# Swapping residues in a nanobody against a clostridial DUF507 protein

The target was a DUF507 family protein from Clostridia, possibly just one domain of it. Its binding site was almost entirely helical, mixing aromatic and aliphatic side chains with charged ones.

Target sequence: MEGYYDLIGYLVSSAKELVVDPKLYGPLRLVDAVSRLVTLLEKEEKADSFLLSLKEEIDAGKFLVMTDEAAFISFLEELVMKMARQP

Starting nanobody (VHH, 123 residues): QVQLVETGGGLVQAGGSLRLSCAASGSTSSIITVGWFRQAPGKEREFVATILWDFGQTYYADSVKGRFTISRDNGKNMVYLQMHSLKPEDTAIYYCAASDTLSLRSEGEYRYWGQGTQVTVSS

In silico complex, binder last:
């Protein structure tokens, strides 16, 4: 439960910060939050292989926003497609 | 674990300059952001400046923009706060903090904190 409070706090503070943060920080914070949620689910043995793969892809690509915004946008599109293809 | 130690505080006349240093040690590979916060007597701790550890981008509170500069030494685990044109209202305890999140301004997201260094600006 403590880890979920930390994640909730992260989301609330992100909402406040995104008022003035750079445009793409919103998508960055959201996918980072997904990764953090999968970590919590993993600790409870509730993360299946799809969620673990999703977290791995997010962690590998989320910082593209700092070096290549076009690649980051393409990366987000790939994540959306991954969710749409889930059986 | 990350340990942070601030140095460089002291007494300075209004209009003067001071440079604060923050030495980071331990598991520094987990650090995403490092920030400076300050707390004046009887007030809540407030954001001063943040730097992205690996990316070097910087962010400032409006009250210090143009007067303060946060920087990182590429070859060392050191973060600096260069303060110019100091005012009596800059008097506070200054804290170095580190986060393993993407936070820029929210002190609640900073996991590691130094003990603080006193800056006193006399008129």
């Amino acid at each position: 439960m403590e880890g979920y409070y930390d994640l909730i706090g992260y989301l609330v503070s992100s909402a406040k910060e995104l008022v003035v943060d750079p445009k793409l920080y919103g998508p960055l914070r959201l996918v980072d939050a997904v990764s953090r949620l999968v970590t919590l689910l993993e600790k409870e043995e509730k993360a299946d292989s799809f969620l673990l793969s999703l977290k791995e892809e997010i962690d590998a690509g989320k910082f593209l926003v700092m070096t290549d915004e076009a690649a980051f946008i393409s990366f987000l599109e790939e994540l959306v497609m991954k969710m749409a293809r889930q059986p | 674990q990350v340990q942070l130690v601030e140095t460089g505080g002291g007494l300075v006349q209004a209009g003067g300059s001071l440079r604060l240093s923050c030495a980071a040690s331990g598991s520094t590979s987990s650090i995403i952001t490092v920030g400076w916060f300050r707390q004046a007597p009887g007030k809540e701790r407030e954001f001063v400046a943040t730097i992205l550890w690996d990316f070097g981008q910087t962010y400032y509170a409006d009250s210090v923009k143009g007067r303060f500069t946060i920087s990182r030494d590429n070859g060392k685990n050191m973060v600096y706060l260069q303060m110019h044109s100091l005012k009596p209202e800059d008097t506070a305890i200054y804290y170095c903090a580190a986060s393993d999140t993407l936070s820029l301004r929210s002190e609640g997201e900073y996991r590691y904190w130094g003990q603080g260094t006193q800056v006193t600006v006399s008129s």

Numbering is sequential along each chain, not by an antibody scheme. All structures and outcomes here were computed, not measured in an assay.

At the start, the binder's CDR2 rested against target F63 and M66, while CDR3 reached target Y10, S13, E17, Y25, L28, R29 and M66. Each candidate was built from, and compared with, the best design so far, which I call the template.

## F to Y at position 55, Y to T at 59, E to S at 107

In CDR2, F55 lay against target F63 and M66, and Y59 grazed target P22. E107 in CDR3 had no consistent partner. This candidate was predicted to bind more tightly and became the template.

Y55 kept the same hydrophobic neighbors, while T59 and S107 made no lasting contact. The binder repositioned, bringing its Q57 against target M66, and its T101 and D100 backbone to target R36. That new seating may explain the gain, but no single swap can be credited.

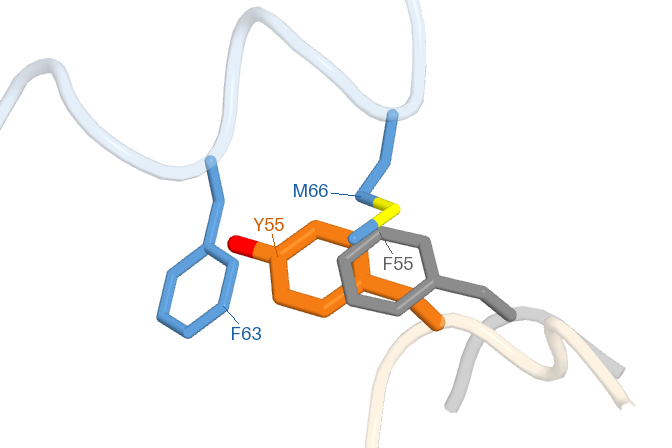
F to Y at position 55 beside target F63 and M66, with the old side chain gray, the new one orange and target residues blue. The close-ups each come from a single predicted structure, whose polar contacts are dashed; the text counts only contacts that most of the models share.

## S to K at position 103

S103 in CDR3 hydrogen-bonded to target E17. Lysine rendered the binder far weaker in the prediction, and no reliable complex emerged. A positive charge near glutamate sounds attractive, but lysine was probably too long for a spot that suited a small hydroxyl.

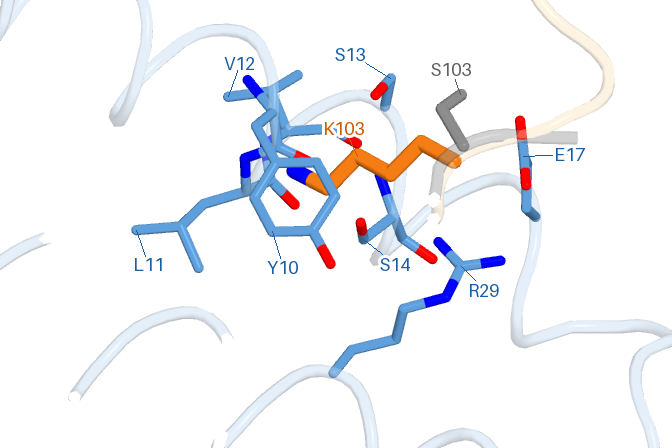
S to K at position 103, overlaid on the template's pose, near target Y10, S13, E17 and R29.

## S to L at position 106

S106 in CDR3 hydrogen-bonded to target E17 through both backbone and side chain. With leucine, the result was a much looser predicted binder that could not be placed with confidence. The swap removed a hydroxyl and likely put greasy bulk beside a carboxylate that needed polar partners.

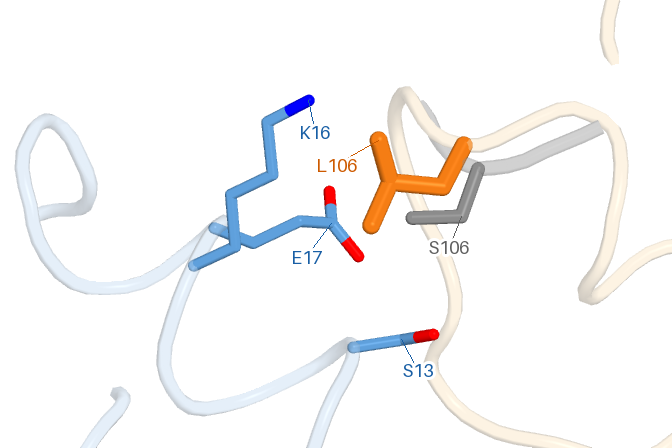
S to L at position 106, with target S13, K16 and E17.

## D to N at position 54, Y to F at 55, R to Y at 105

D54 in CDR2 had no regular contact, and Y55 sat against target F63 and M66. R105 in CDR3 lay along target E17, hydrogen-bonded to it and formed a salt bridge with target D21. The candidate was expected to bind far less tightly, and its placement was uncertain.

Phenylalanine at 55 had been tolerated in the starting design, so I would suspect the lost arginine, though the swaps were not separated.

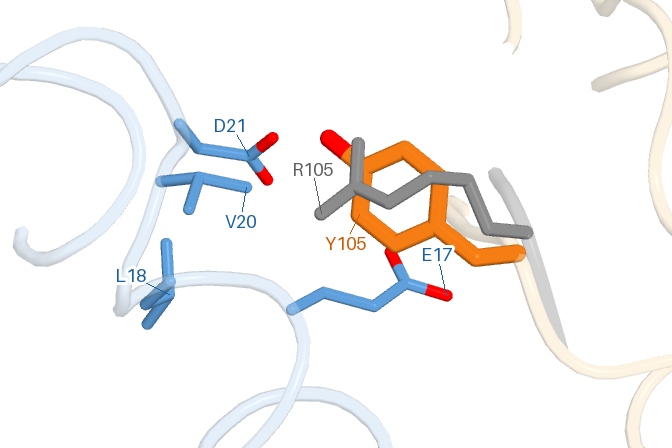
R to Y at position 105, overlaid on the template's pose, near target E17, V20 and D21.

## L to S at position 52

L52 in CDR2 leaned on target M66. Serine left the binder with much lower predicted affinity and no dependable binding mode. A small polar residue presumably could not cover the methionine as leucine had.

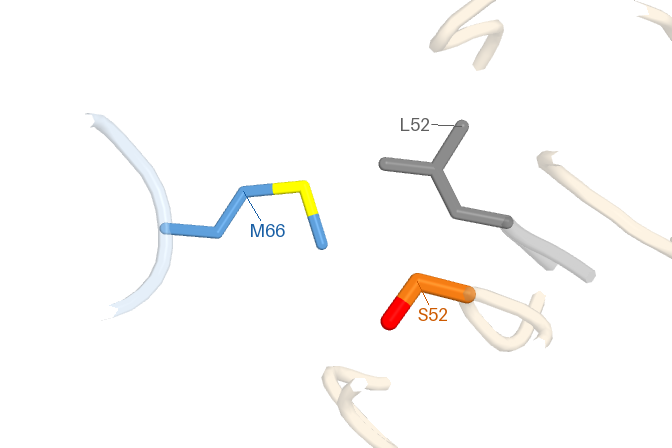
L to S at position 52, beside target M66.

## Y to F at position 110

Y110 in CDR3 made no persistent contact with the target. The phenylalanine version came out as a tighter predicted binder and became the template, keeping the earlier swaps at 55, 59 and 107.

F110 did not engage the target either, but neighboring E109 gained a hydrogen bond to the backbone of target Y10. Dropping the hydroxyl may have let the loop settle differently, though the contacts do not establish a cause.

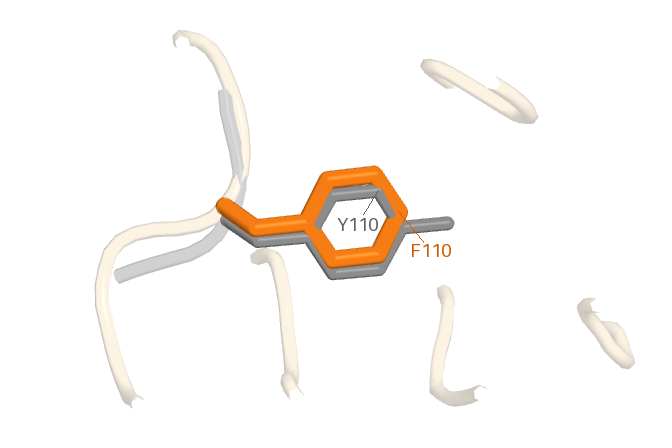
Y to F at position 110, with no target residue close enough to draw.

## L to Y at position 104

L104 in CDR3 rested against target Y25, and its backbone hydrogen-bonded to target E17. This candidate was modelled to bind much less tightly.

Y104 kept the backbone bond and now touched and hydrogen-bonded to target D21, but the Y25 contact was gone. The new polar interaction apparently could not make up for leucine's fit against that ring.

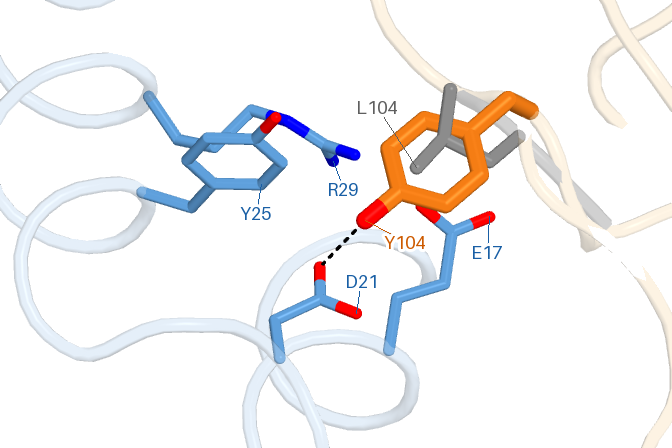
L to Y at position 104, with target E17, D21, Y25 and R29.

## L to Y at position 52, Y to R at 55, D to E at 100

L52 and Y55 covered target M66, with Y55 also reaching target F63. The backbone of D100 in CDR3 hydrogen-bonded to target R36. Together these swaps cut predicted binding sharply, leaving no trustworthy complex. Extra bulk and a charge may have disrupted the hydrophobic patch, but the blame cannot be divided.

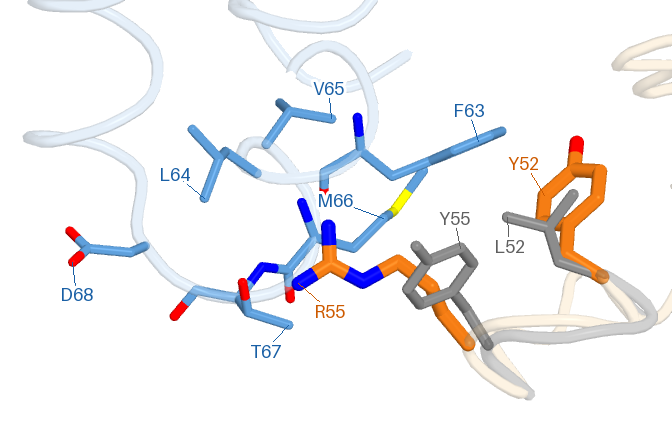
Y to R at position 55 and L to Y at 52, overlaid on the template's pose, near target F63, M66 and T67.

## L to T at position 102

L102 in CDR3 nestled among target Y10, L28, R29, D32 and F63, with a backbone hydrogen bond to R29. Threonine gave a looser predicted binder, a clear drop but not a drastic one.

T102 kept the backbone bond, still touched L28 and F63, and hydrogen-bonded to Y10 and R29. Binder I32 also reached target F63, and binder Y55 reached target T67. Even so, the smaller side chain probably filled this pocket less well.

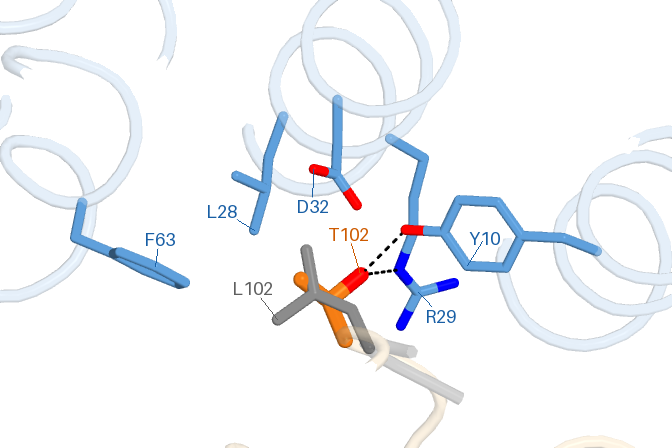
L to T at position 102, among target Y10, L28, R29, D32 and F63.

## L to H at position 102

This swap replaced the same leucine, held between target Y10, L28, R29, D32 and F63. The candidate was expected to bind far more weakly and had no convincing placement. Histidine's flat, polar ring likely suited the pocket less than either branched side chain.

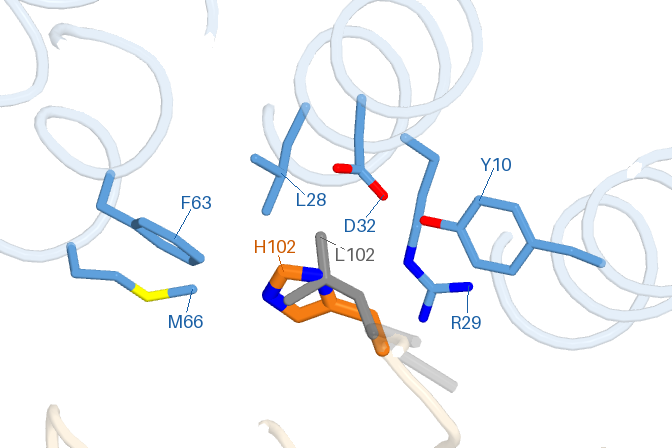
L to H at position 102, overlaid on the template's pose, near target Y10, L28, R29, D32 and F63.

## D to Y at position 100, L to M at 102, S to R at 106

D100's backbone bonded to target R36, L102 occupied the pocket by target L28 and F63, and S106 bonded to target E17. The combination made predicted binding much weaker, with no well-defined complex.

Losing the serine hydroxyl may have hurt, as suspected with leucine at 106. Methionine at 102 and tyrosine at 100 cannot be judged individually.

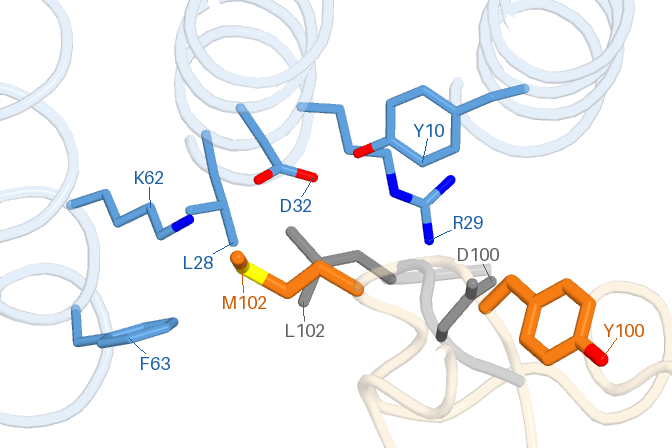
L to M at position 102 and D to Y at 100, near target Y10, L28, R29, D32 and F63.

## T to A at position 101

T101 in CDR3 touched target Y10 and R36. The alanine version was a far looser predicted binder, and its position was unresolved. Alanine probably offered too little surface to reach both residues, and losing threonine's branching may also have relaxed the loop.

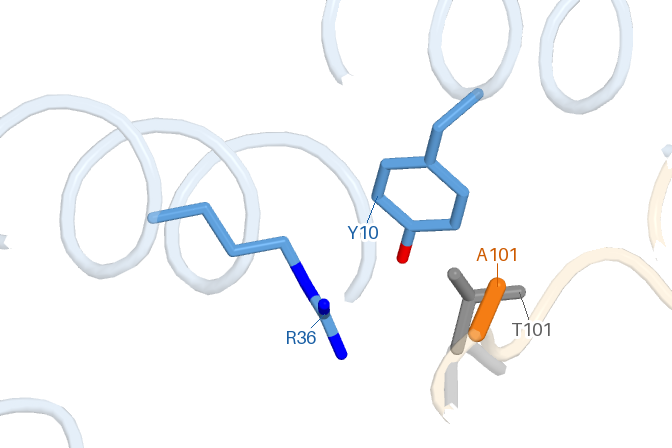
T to A at position 101, overlaid on the template's pose, with target Y10 and R36.

## L to R at position 104

L104 supplied the contact with target Y25 and a backbone bond to target E17. With arginine, the candidate was computed to bind much less tightly.

The binder moved, and R104 only brushed target M66. Binder E109 lost its bond to the target Y10 backbone, and binder R111 its salt bridge with target D6. A long, charged side chain seemingly could not take leucine's seat, despite the acids nearby.

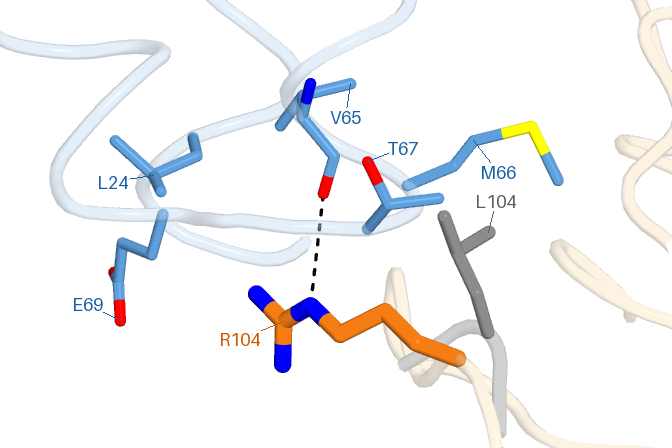
L to R at position 104, with the template overlaid on the new pose, near target L24, V65 and M66.

## L to N at position 104

Here asparagine replaced the leucine that met target Y25 and E17. It reduced predicted affinity greatly and yielded no credible complex. Asparagine is close to leucine in size, so together with tyrosine and arginine, this suggested a need for nonpolar character as well as shape.

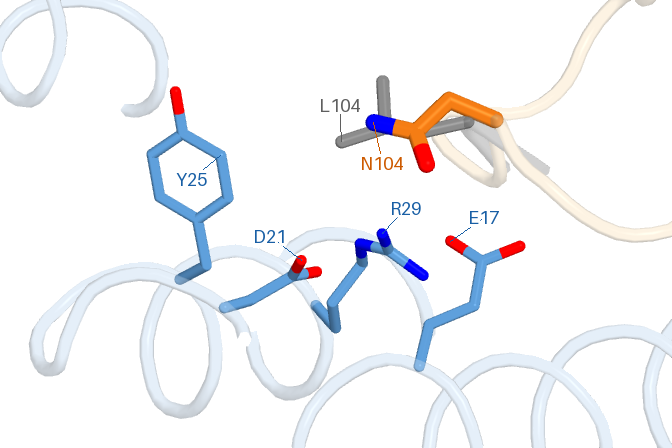
L to N at position 104, overlaid on the template's pose, with target E17, D21, Y25 and R29.

## R to S at position 105

R105 ran along target E17, hydrogen-bonded to it and paired with target D21. Serine produced a much looser predicted binder without a settled placement. The backbone could in principle still bond to E17, so the missing length and charge were the likely cause.

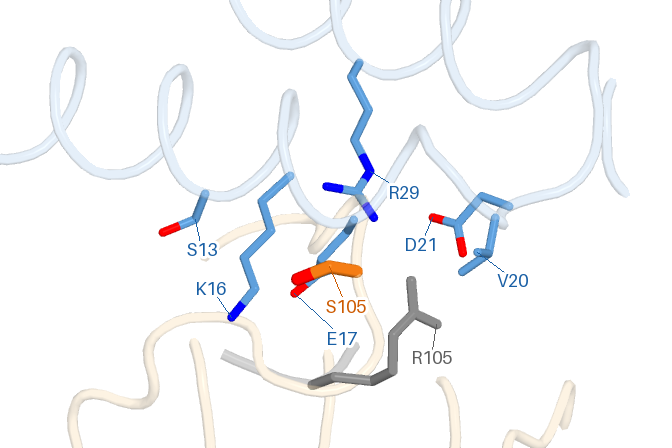
R to S at position 105, overlaid on the template's pose, near target E17, V20 and D21.

## R to V at position 105

Valine replaced the same arginine, the partner of target E17 and D21. This candidate was predicted to bind far less tightly and could not be positioned reliably. Like serine and tyrosine, valine could not form the salt bridge, which pointed to a need for positive charge here.

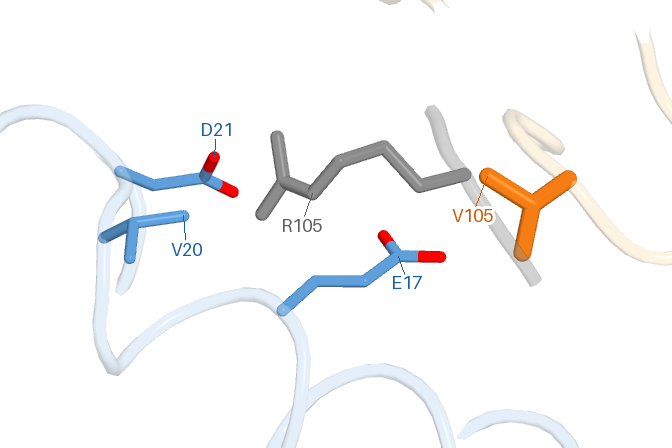
R to V at position 105, with target E17, V20 and D21.

## The overall best and what this target wants

The best design carried F to Y at position 55, Y to T at 59, E to S at 107 and Y to F at 110. It was predicted to bind far better than the starting nanobody, although its modelled interface was only moderately confident.

Final sequence: QVQLVETGGGLVQAGGSLRLSCAASGSTSSIITVGWFRQAPGKEREFVATILWDYGQTTYADSVKGRFTISRDNGKNMVYLQMHSLKPEDTAIYYCAASDTLSLRSSGEFRYWGQGTQVTVSS

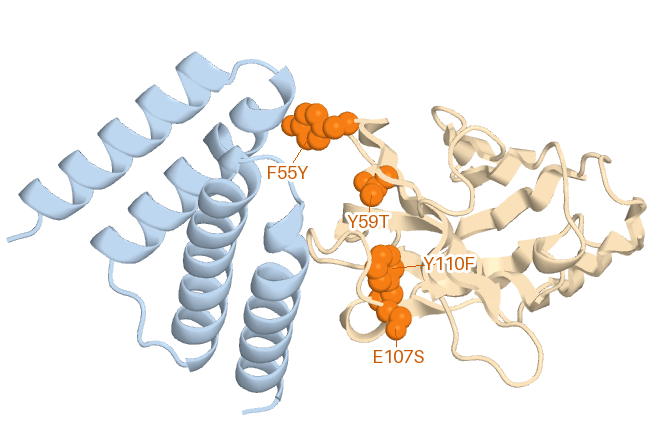
The final complex, with the target pale blue, the binder pale orange and side chains that differ from the start as orange spheres.

The predictions favored an interface carried by CDR3 positions 100 to 106. Binder 101 preferred threonine to alanine against target Y10 and R36. Leucine did best at 102, in the pocket by target L28 and F63, and at 104, against target Y25. Target E17 favored small hydroxyls at 103 and 106 plus backbone bonds from the loop, while target D21 favored arginine at 105.

In CDR2, the models supported leucine at 52 and an aromatic at 55 over target M66 and F63. Binder E109 and R111 added contacts with target Y10, S13 and D6, but were never varied.

The predictions argued against making the leucines polar, enlarging the serines or removing the arginine, even where a swap offered a new hydrogen bond. Gains came only from candidates that left the CDR3 core intact and changed residues around it.